# Substitutions in an antibody Fv against a Paenibacillus transcriptional regulator

The target is a Paenibacillus transcriptional regulator with an XRE-family helix-turn-helix domain, possibly only one domain of the full protein. All structures and binding outcomes here are computed, and none comes from an assay.

Target sequence: MPLTVESLYKVRSMRGLSLYDIARLAGVSESYISKIEKGQRPLTAKLARKIIEKLELTPDRLEQLVRAYDEFNYGGLRYKRK

Starting Fv: VH: QVQLVQSGAEVKKPGSSVKVSCKASGGTFSKEYISWVRQAPGQGLEWMGGIIPISGTANYAQKFQGRVTITADESTSTAYMELSSLRSEDTAVYYCARNDVVEVLGFPVPLPFMDIWGQGTTVTVSS VL: QSALTQPASVSASPGQSITISCTGTSSDLAPNPRFSWYQQHPGKAPKLLIFDNNERESGVSHRFSGSKSGNTASLTISGLQAEDEADYYCASQDHEGSLVFGTGTKVTVL

A model of the two together, with the target as the first chain:
Amino acid sequence: MPLTVESLYKVRSMRGLSLYDIARLAGVSESYISKIEKGQRPLTAKLARKIIEKLELTPDRLEQLVRAYDEFNYGGLRYKRK
Amino acid sequence: QVQLVQSGAEVKKPGSSVKVSCKASGGTFSKEYISWVRQAPGQGLEWMGGIIPISGTANYAQKFQGRVTITADESTSTAYMELSSLRSEDTAVYYCARNDVVEVLGFPVPLPFMDIWGQGTTVTVSS
Amino acid sequence: QSALTQPASVSASPGQSITISCTGTSSDLAPNPRFSWYQQHPGKAPKLLIFDNNERESGVSHRFSGSKSGNTASLTISGLQAEDEADYYCASQDHEGSLVFGTGTKVTVL
């Protein structure tokens, strides 16, 4: 699974990473990452590779994180309350 | 069941720091998410940040980034919130609260709501 | 500057129903946002009433119900009682993953 704008948001959400954290990892400004997530700037292949390397994301790990995000947010997940 | 007991009220001078403790009992402290929420007199609730103790990774609301430090001590089941460079507008009741953590396809996910609350700690900043 | 706006106050007589709105925007909130609702009596810590938009916390009266449409959540209190006089807050996640509380609603029982 490739890193896209959508999967970047899902992955950082599942990892508990803020825009600040991603910007630091990628060596860019928070504003730049924010614009990418809003669709105002493209996620370039070069930037995507850098984020993948810094987060140590294999294609399988990326897919697992996206599936977990979708299961939690859209899958109708129920959890027991005591 | 899970209980959160906070340290006592504090009176502080502007420019100083305050560190509030939140001791958990009756649960699995290291795997839970502990949030910090404050409420100025007559005002609403404001989320400050939180932590999963086992990871030691804290998250902060943008407004508090750089002034707040959230930590946890697994050996005492205690979370801490330290607010530095205090001003009069930091006068508030400070709550700790628990967000339960669930596992989704092998990944821990903090639930986006607080089901257990501490009793609150009043911090007064005055000269 | 809260991302979640509530009416400042709502009042009604005992036995009536009220609905409190909580409105955000898609630019401020996480996608497919999950809302929770809290009750706070004076001098007390908040108490969770509703989670996951419409799920009632254990021990909470069935007079409390929640719903969501898009980025707007609603809390309904039916059969209003004197003890329901309190402040009410919604909460959700913003686009950054931070928790955000609504501006709060004071409910007065006439």

Numbering runs sequentially along each chain and follows no antibody scheme. Binder residues are marked VH or VL, and unmarked residues belong to the target.

The starting design lays its long CDR-H3 across the target's helices and C-terminal tail. VH Phe107 sits against Met14, Arg61, Gln64, Leu65 and Ala68, while VH Val104, VH Val109 and VH Leu111 gather around Phe72. In the tail, Arg81 forms salt bridges with VH Asp115 and VL Glu57, and Arg78 with VL Glu55. CDR-L1 meets Tyr9 and the stretch from Phe72 to Tyr74, and CDR-L3 reaches Tyr9 and Leu19.

1. If VH Val102Ala/VL Pro31Ile were the only difference from the starting design, would predicted binding remain the same? Result: No, it would fall sharply. VH Val102 originally rests on Tyr79 and VL Pro31 on Tyr9, but the variant has no reliable pose. Alanine offers less nonpolar surface, and removing proline may loosen CDR-L1, so either could be responsible.

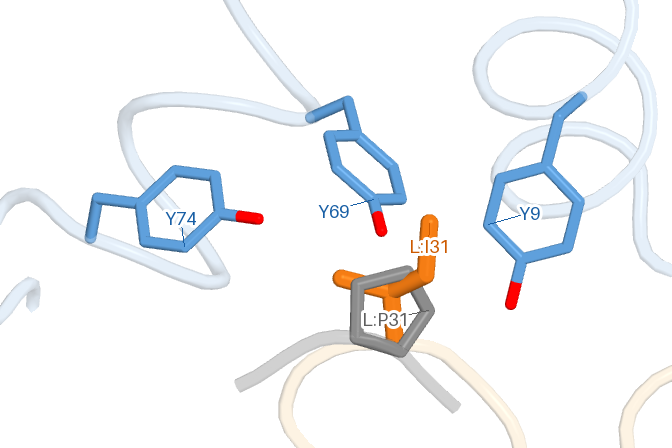
VL Pro31Ile near Tyr9, Tyr69 and Tyr74, with the old side chain gray, the new one orange and target residues blue. Here and below, any dashes link polar atoms that lie close in one sampled model; the description keeps to bonds found in a majority of the models.

2. Which word describes the predicted binding consequence of VH Val104Ile? Result: Decline. Valine touches Ala68, Glu71 and Phe72, whereas isoleucine keeps Phe72 and trades the others for Leu77. Elsewhere, VH Val109 leaves Met14 and the salt bridge from VL Glu55 to Arg78 breaks. In this setting, the extra methylene may shift the loop enough to disturb the wider fit.

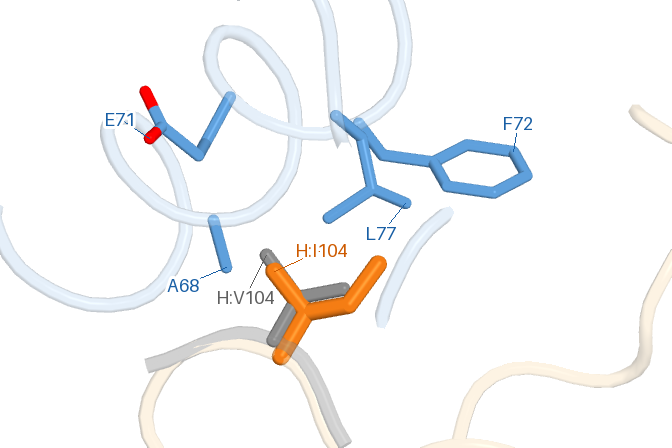
VH Val104Ile with Ala68, Glu71, Phe72 and Leu77.

3. Is the VH Val104Ile/VL Arg34His/VL Phe51Glu/VL Asp94Phe variant predicted to bind worse than the best design so far? Result: Yes, far worse. It cannot be placed with confidence. Histidine may be too short to reproduce the hydrogen bond from VL Arg34 to the Phe72 backbone, and glutamate removes the ring that VL Phe51 lays against Tyr79 and Arg81. VL Asp94 has no lasting contact to lose.

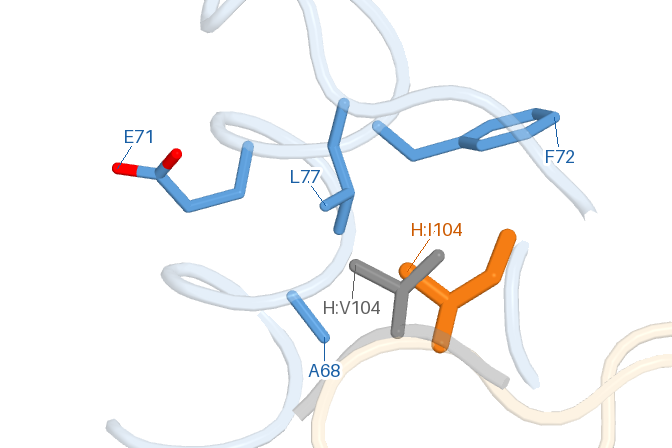
VH Val104Ile beside Ala68, Glu71, Phe72 and Leu77.

4. If we introduced VL Arg34Pro, should we expect the binder to improve? Result: No, expect a large decline. Arginine both lies against Phe72 and hydrogen-bonds to its backbone, and with proline no dependable pose emerges. Proline cannot donate that bond and may also distort the end of CDR-L1. This lone substitution suggests that the position matters, though it does not separate those causes.

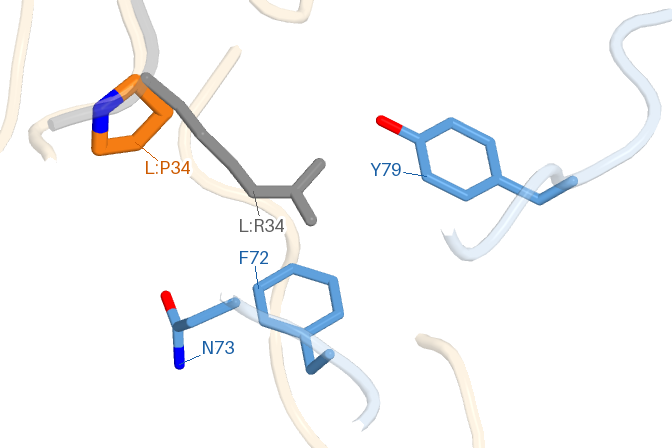
VL Arg34Pro with Phe72, Asn73 and Tyr79, the variant overlaid on the earlier design's pose.

5. With VH Ile54Lys/VH Val101Thr/VL Gln93Glu/VL Glu96Asn, is binding predicted to drop? Result: Yes, steeply. Of the replaced residues, only VL Glu96 has a steady hold on the target, touching Leu19 and hydrogen-bonding to its backbone. The variant's placement is uncertain, and the contacts do not reveal which substitution is costly.

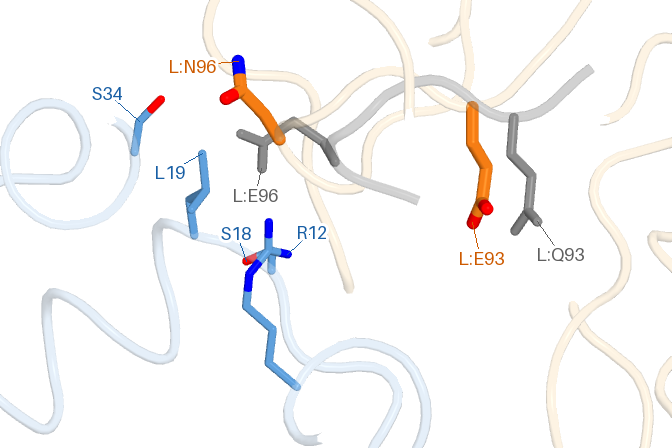
VL Glu96Asn/VL Gln93Glu with Arg12, Ser18, Leu19 and Ser34.

6. Would predicted binding remain the same with VH Phe113Tyr/VL Pro31Glu/VL Glu57Asp? Result: No, it would decrease greatly. No trustworthy pose is found. Tyrosine adds a hydroxyl where VH Phe113 meets Tyr79 and Arg81, and glutamate puts a charge where VL Pro31 meets Tyr9. Aspartate keeps the charge of VL Glu57 but might not reach Arg81.

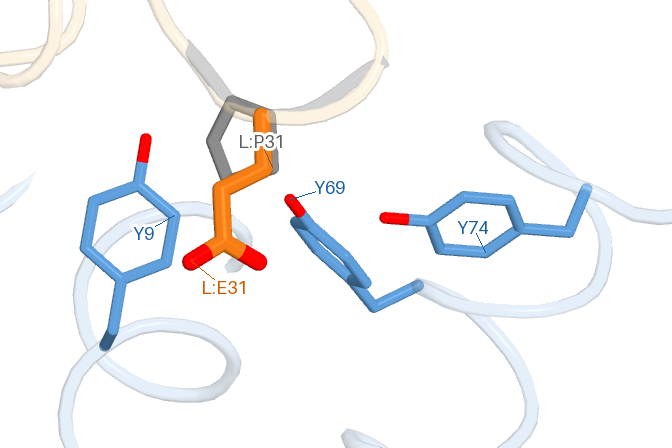
VL Pro31Glu with Tyr9, Tyr69 and Tyr74, the variant overlaid on the earlier design's pose.

7. How would you sum up the predicted effect of VH Phe107Tyr/VH Leu111Gly/VH Phe113Trp? Result: A large decline. The model cannot settle on a binding arrangement. The rings facing the Met14 patch and the tail both grow, while glycine removes the side chain lying against Phe72 and Tyr79. Together these changes plausibly spoil the nonpolar face of CDR-H3.

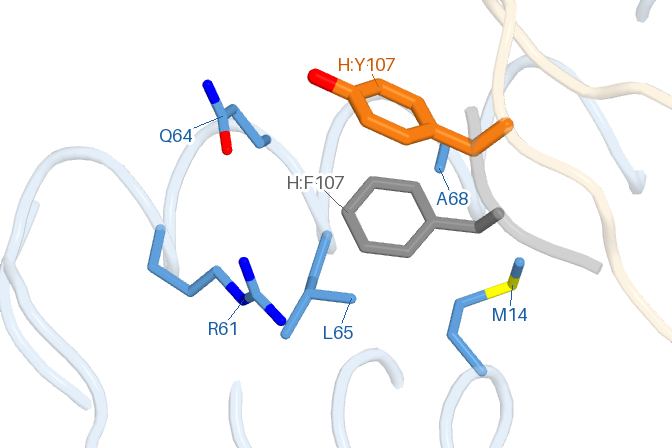
VH Phe107Tyr with Met14, Arg61, Gln64, Leu65 and Ala68.

8. Is the VL Ala30Leu/VL Glu55Phe variant predicted to bind worse than the best design so far? Result: Yes, much worse. VL Ala30 only grazes Tyr9, whereas VL Glu55 forms a salt bridge with Arg78, which phenylalanine cannot do. That loss or crowding by leucine could explain the decline, but there is no firm pose to check.

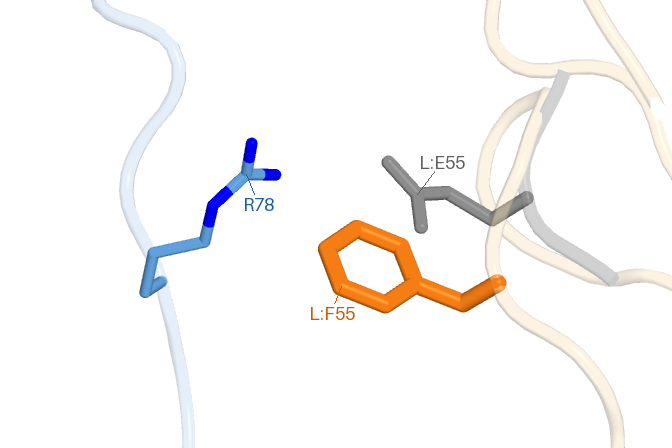
VL Glu55Phe with Arg78.

9. Should we expect VH Phe113Lys/VL His95Asn to improve binding? Result: No, expect a decline. The lysine still touches Tyr79 but loses Arg81, whose salt bridge with VH Asp115 also disappears. Repulsion between lysine and arginine is a plausible cause. VL Asn95 keeps its backbone hydrogen bond to Tyr9 without histidine's packing, and VL Pro31 moves from Tyr9 to Asn73 and Tyr74.

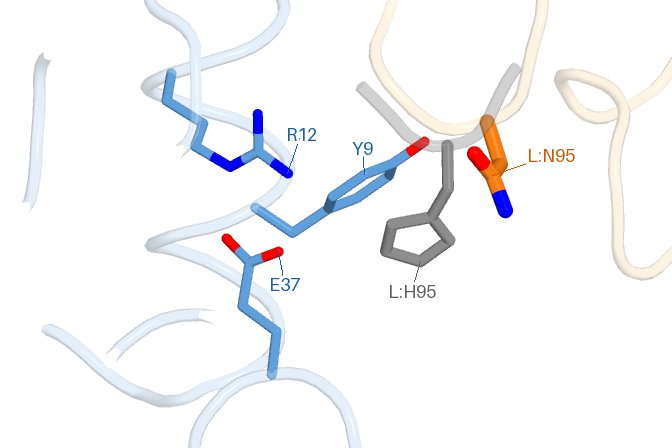
VL His95Asn with Tyr9, Arg12 and Glu37.

10. Assuming VH Asn59Gln/VH Leu105Phe/VL Pro31Phe/VL Glu55Arg, is binding predicted to drop? Result: Yes, by a wide margin. The variant lacks a credible pose. Arginine replaces the acidic partner of Arg78 with a like charge, which is probably unfavorable. The other substitutions lengthen the side chain bonded to the Gly16 backbone and add bulk beside Arg67, Ala68 and Tyr9, so the blame cannot be assigned.

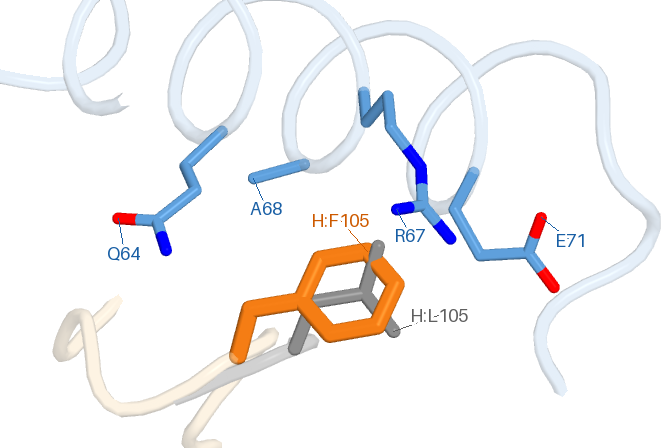
VH Leu105Phe with Gln64, Arg67, Ala68 and Glu71.

11. Would predicted binding remain the same with VH Phe107Trp/VH Phe113Leu/VL Pro31Asp/VL Arg34Tyr? Result: No, it would fall a long way. The original residues engage the Met14 patch, the tail, Tyr9 and Phe72, respectively, so much of the interface changes at once. Tryptophan may be too bulky, or tyrosine a poor stand-in for arginine, but the pose is too uncertain to tell.

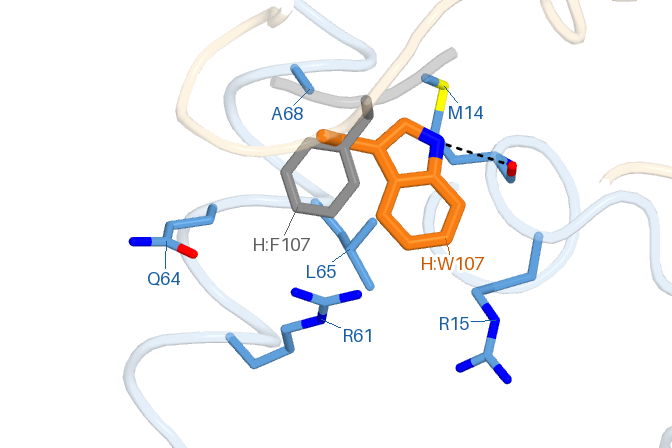
VH Phe107Trp with Met14, Arg15, Arg61, Gln64, Leu65 and Ala68.

12. What, in brief, is the predicted consequence of VH Phe107Trp/VL Pro31Tyr/VL Asn32Ile/VL Asp52Asn? Result: A steep decline. No convincing pose forms. Larger rings now occupy the positions facing Met14 and Tyr9. Isoleucine lacks the amide that VL Asn32 offers the Asn73 backbone, and asparagine neutralizes VL Asp52, the hydrogen-bond partner of Tyr79. Their separate effects are unknown.

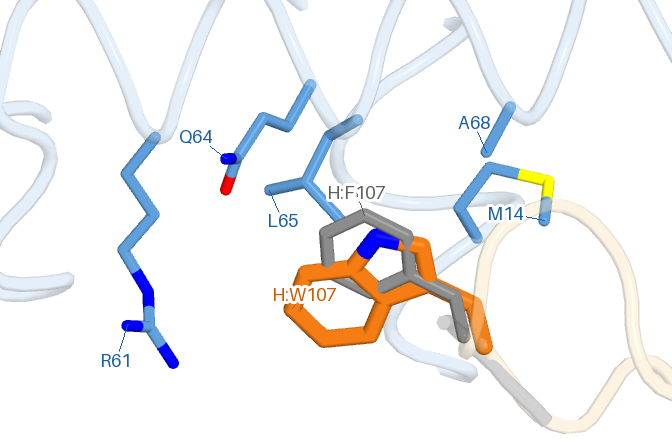
VH Phe107Trp beside Met14, Arg61, Gln64, Leu65 and Ala68.

13. Is the VL Glu96Asn/VL Gly97Asn variant predicted to bind worse than the best design so far? Result: No, it is better, and both substitutions are carried forward. VL Asn96 preserves the Leu19 contacts, adds a hydrogen bond to Arg12 and touches Ser18. VL Asn97 reaches Ser13, where glycine had no steady contact. Small amides seem to suit this polar edge, although VL Glu96Asn also appears in variant 5 and is never tested alone.

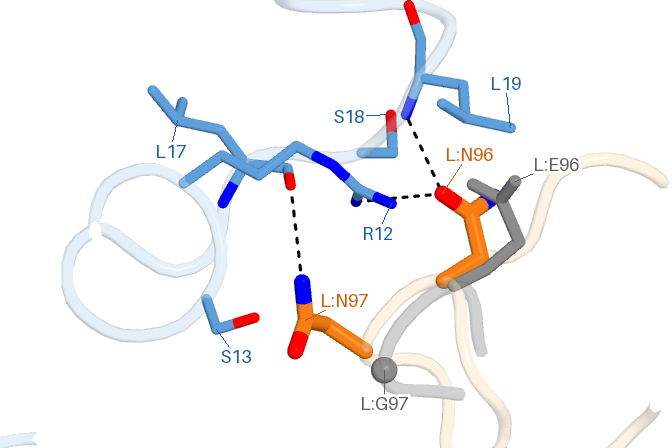
VL Glu96Asn/VL Gly97Asn with Arg12, Ser13, Leu17, Ser18 and Leu19.

14. If we introduced VH Thr57Lys, should we expect the binder to improve? Result: Yes, improvement is expected, and this becomes the best design so far. Threonine makes no persistent contact, while lysine forms a salt bridge with Asp21. The gain belongs to this one substitution, probably because a longer, positive side chain reaches an acid that the binder had left unused.

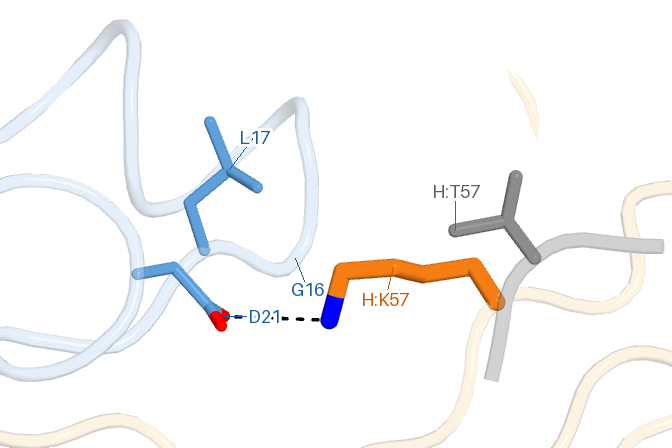
VH Thr57Lys with Gly16, Leu17 and Asp21.

15. With VH Ser55Asn/VH Pro112Gln/VL Asp94Thr/VL His95Arg, is binding predicted to drop? Result: No, it is predicted to rise, and the whole set is kept. The direct contacts explain little. VH position 55 and VL position 94 still make no steady contact, VH Gln112 only brushes Phe72, and VL Arg95 retains the backbone hydrogen bond that histidine by now makes to Arg12. Nearby, VH Lys57 and VL Asn97 gain hydrogen bonds to the Gly16 backbone, while VL Asn96 releases Arg12 and VL Asn97 leaves Ser13. The loops may simply be seated better.

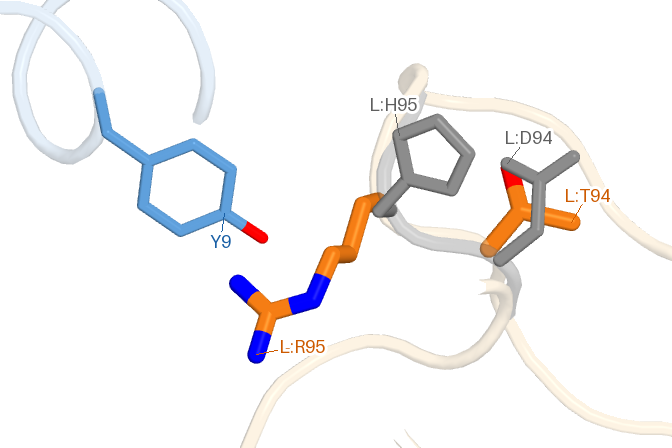
VL His95Arg/VL Asp94Thr with Tyr9.

16. If VH Lys57Tyr/VH Asp100Gln were the only difference from the best design so far, would predicted binding remain the same? Result: Yes, roughly, and neither substitution is kept. Tyrosine gives up the Asp21 salt bridge and the Gly16 bond but hydrogen-bonds to Asp21 and touches Leu17. VH Asp100 by now bonds to the Lys82 backbone, and glutamine extends that hold to the Lys80 backbone while resting against Arg81 and Lys82. The changes may offset each other, or each may matter little.

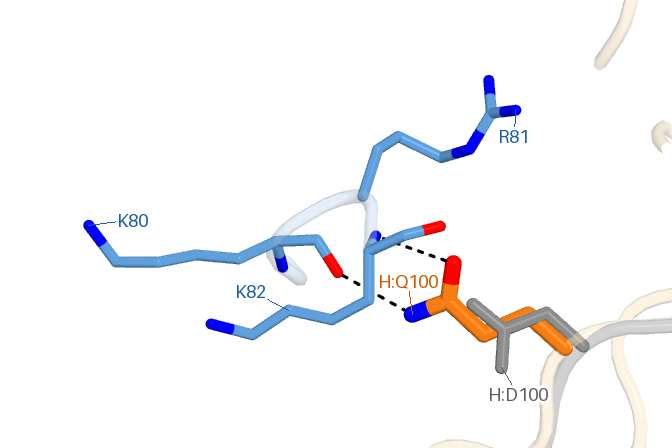
VH Asp100Gln with Lys80, Arg81 and Lys82.

17. Which word describes the predicted binding consequence of VH Asp100Glu/VH Val104Ile/VL Asn32Val? Result: Improvement. Glutamate keeps the Lys82 backbone bond, lies along Arg81 and Lys82, and adds a salt bridge to Arg81, suggesting that its reach and charge suit the basic tail. VL Val32 exchanges a hydrogen bond to Asn73 for packing, while VL Arg34 gains a bond to that residue. VH Ile104 retains Ala68, Phe72 and Leu77 as Glu71 passes to VH Leu105. The isoleucine is unfavorable alone in variant 2, so it may fit better here or be offset by its partners. All three substitutions are kept.

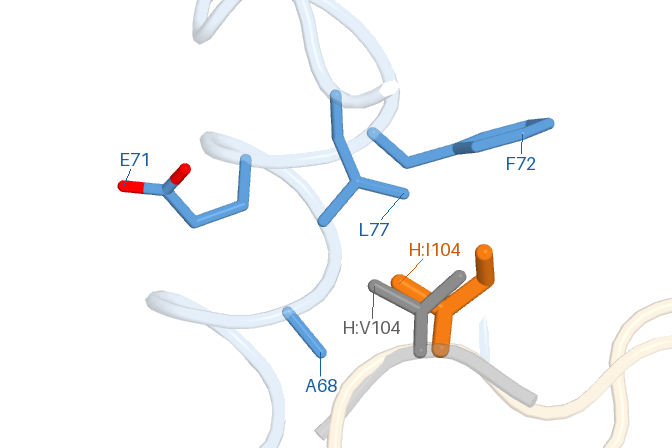
VH Val104Ile against Ala68, Glu71, Phe72 and Leu77.

Variant 17 is the best design overall and includes the substitutions from variants 13, 14 and 15. It is predicted to bind far better than the starting design, with a confidently modelled interface.

Final Fv: VH: QVQLVQSGAEVKKPGSSVKVSCKASGGTFSKEYISWVRQAPGQGLEWMGGIIPINGKANYAQKFQGRVTITADESTSTAYMELSSLRSEDTAVYYCARNEVVEILGFPVPLQFMDIWGQGTTVTVSS VL: QSALTQPASVSASPGQSITISCTGTSSDLAPVPRFSWYQQHPGKAPKLLIFDNNERESGVSHRFSGSKSGNTASLTISGLQAEDEADYYCASQTRNNSLVFGTGTKVTVL

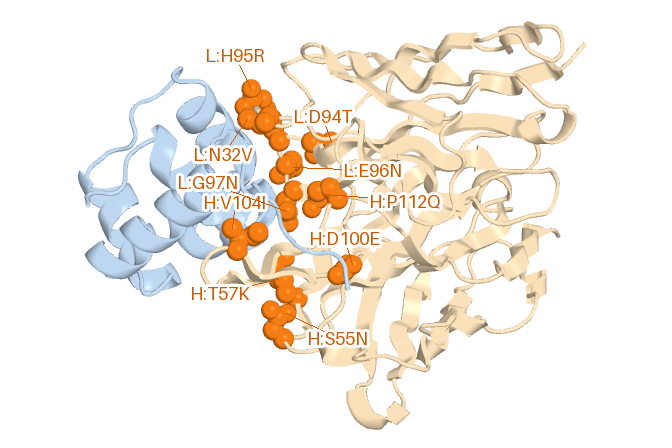
The final complex, with the target pale blue, the binder pale orange and the side chains that differ from the start shown as orange spheres.

What does this target want from a binder? The predictions favor a nonpolar CDR-H3 face, with VH Phe107 on the patch around Met14 and Leu65, aliphatic side chains at VH 104, 105 and 109 around Ala68 and Phe72, and VH Val102 and VH Leu111 on Tyr79. They also favor keeping VL Arg34 to bond with Phe72 and Asn73, VL Asp52 to bond with Tyr79, and VL Pro31 against Tyr9.

Around that core, they favor matching charges. VH Glu100, VH Asp115 and VL Glu57 pair with Arg81, VL Glu55 with Arg78, and VH Lys57 with Asp21. Small amides at VH 59, VL 96 and VL 97 suit the backbone of Gly16 and Leu19.

The clearest thing to avoid is proline at VL 34. The predictions also lean against positive charges facing the basic tail, larger rings at VH 107 and replacing VL Pro31, though those changes are seen only in combinations. The gains come mostly from polar contacts added at the rim while the core is largely preserved.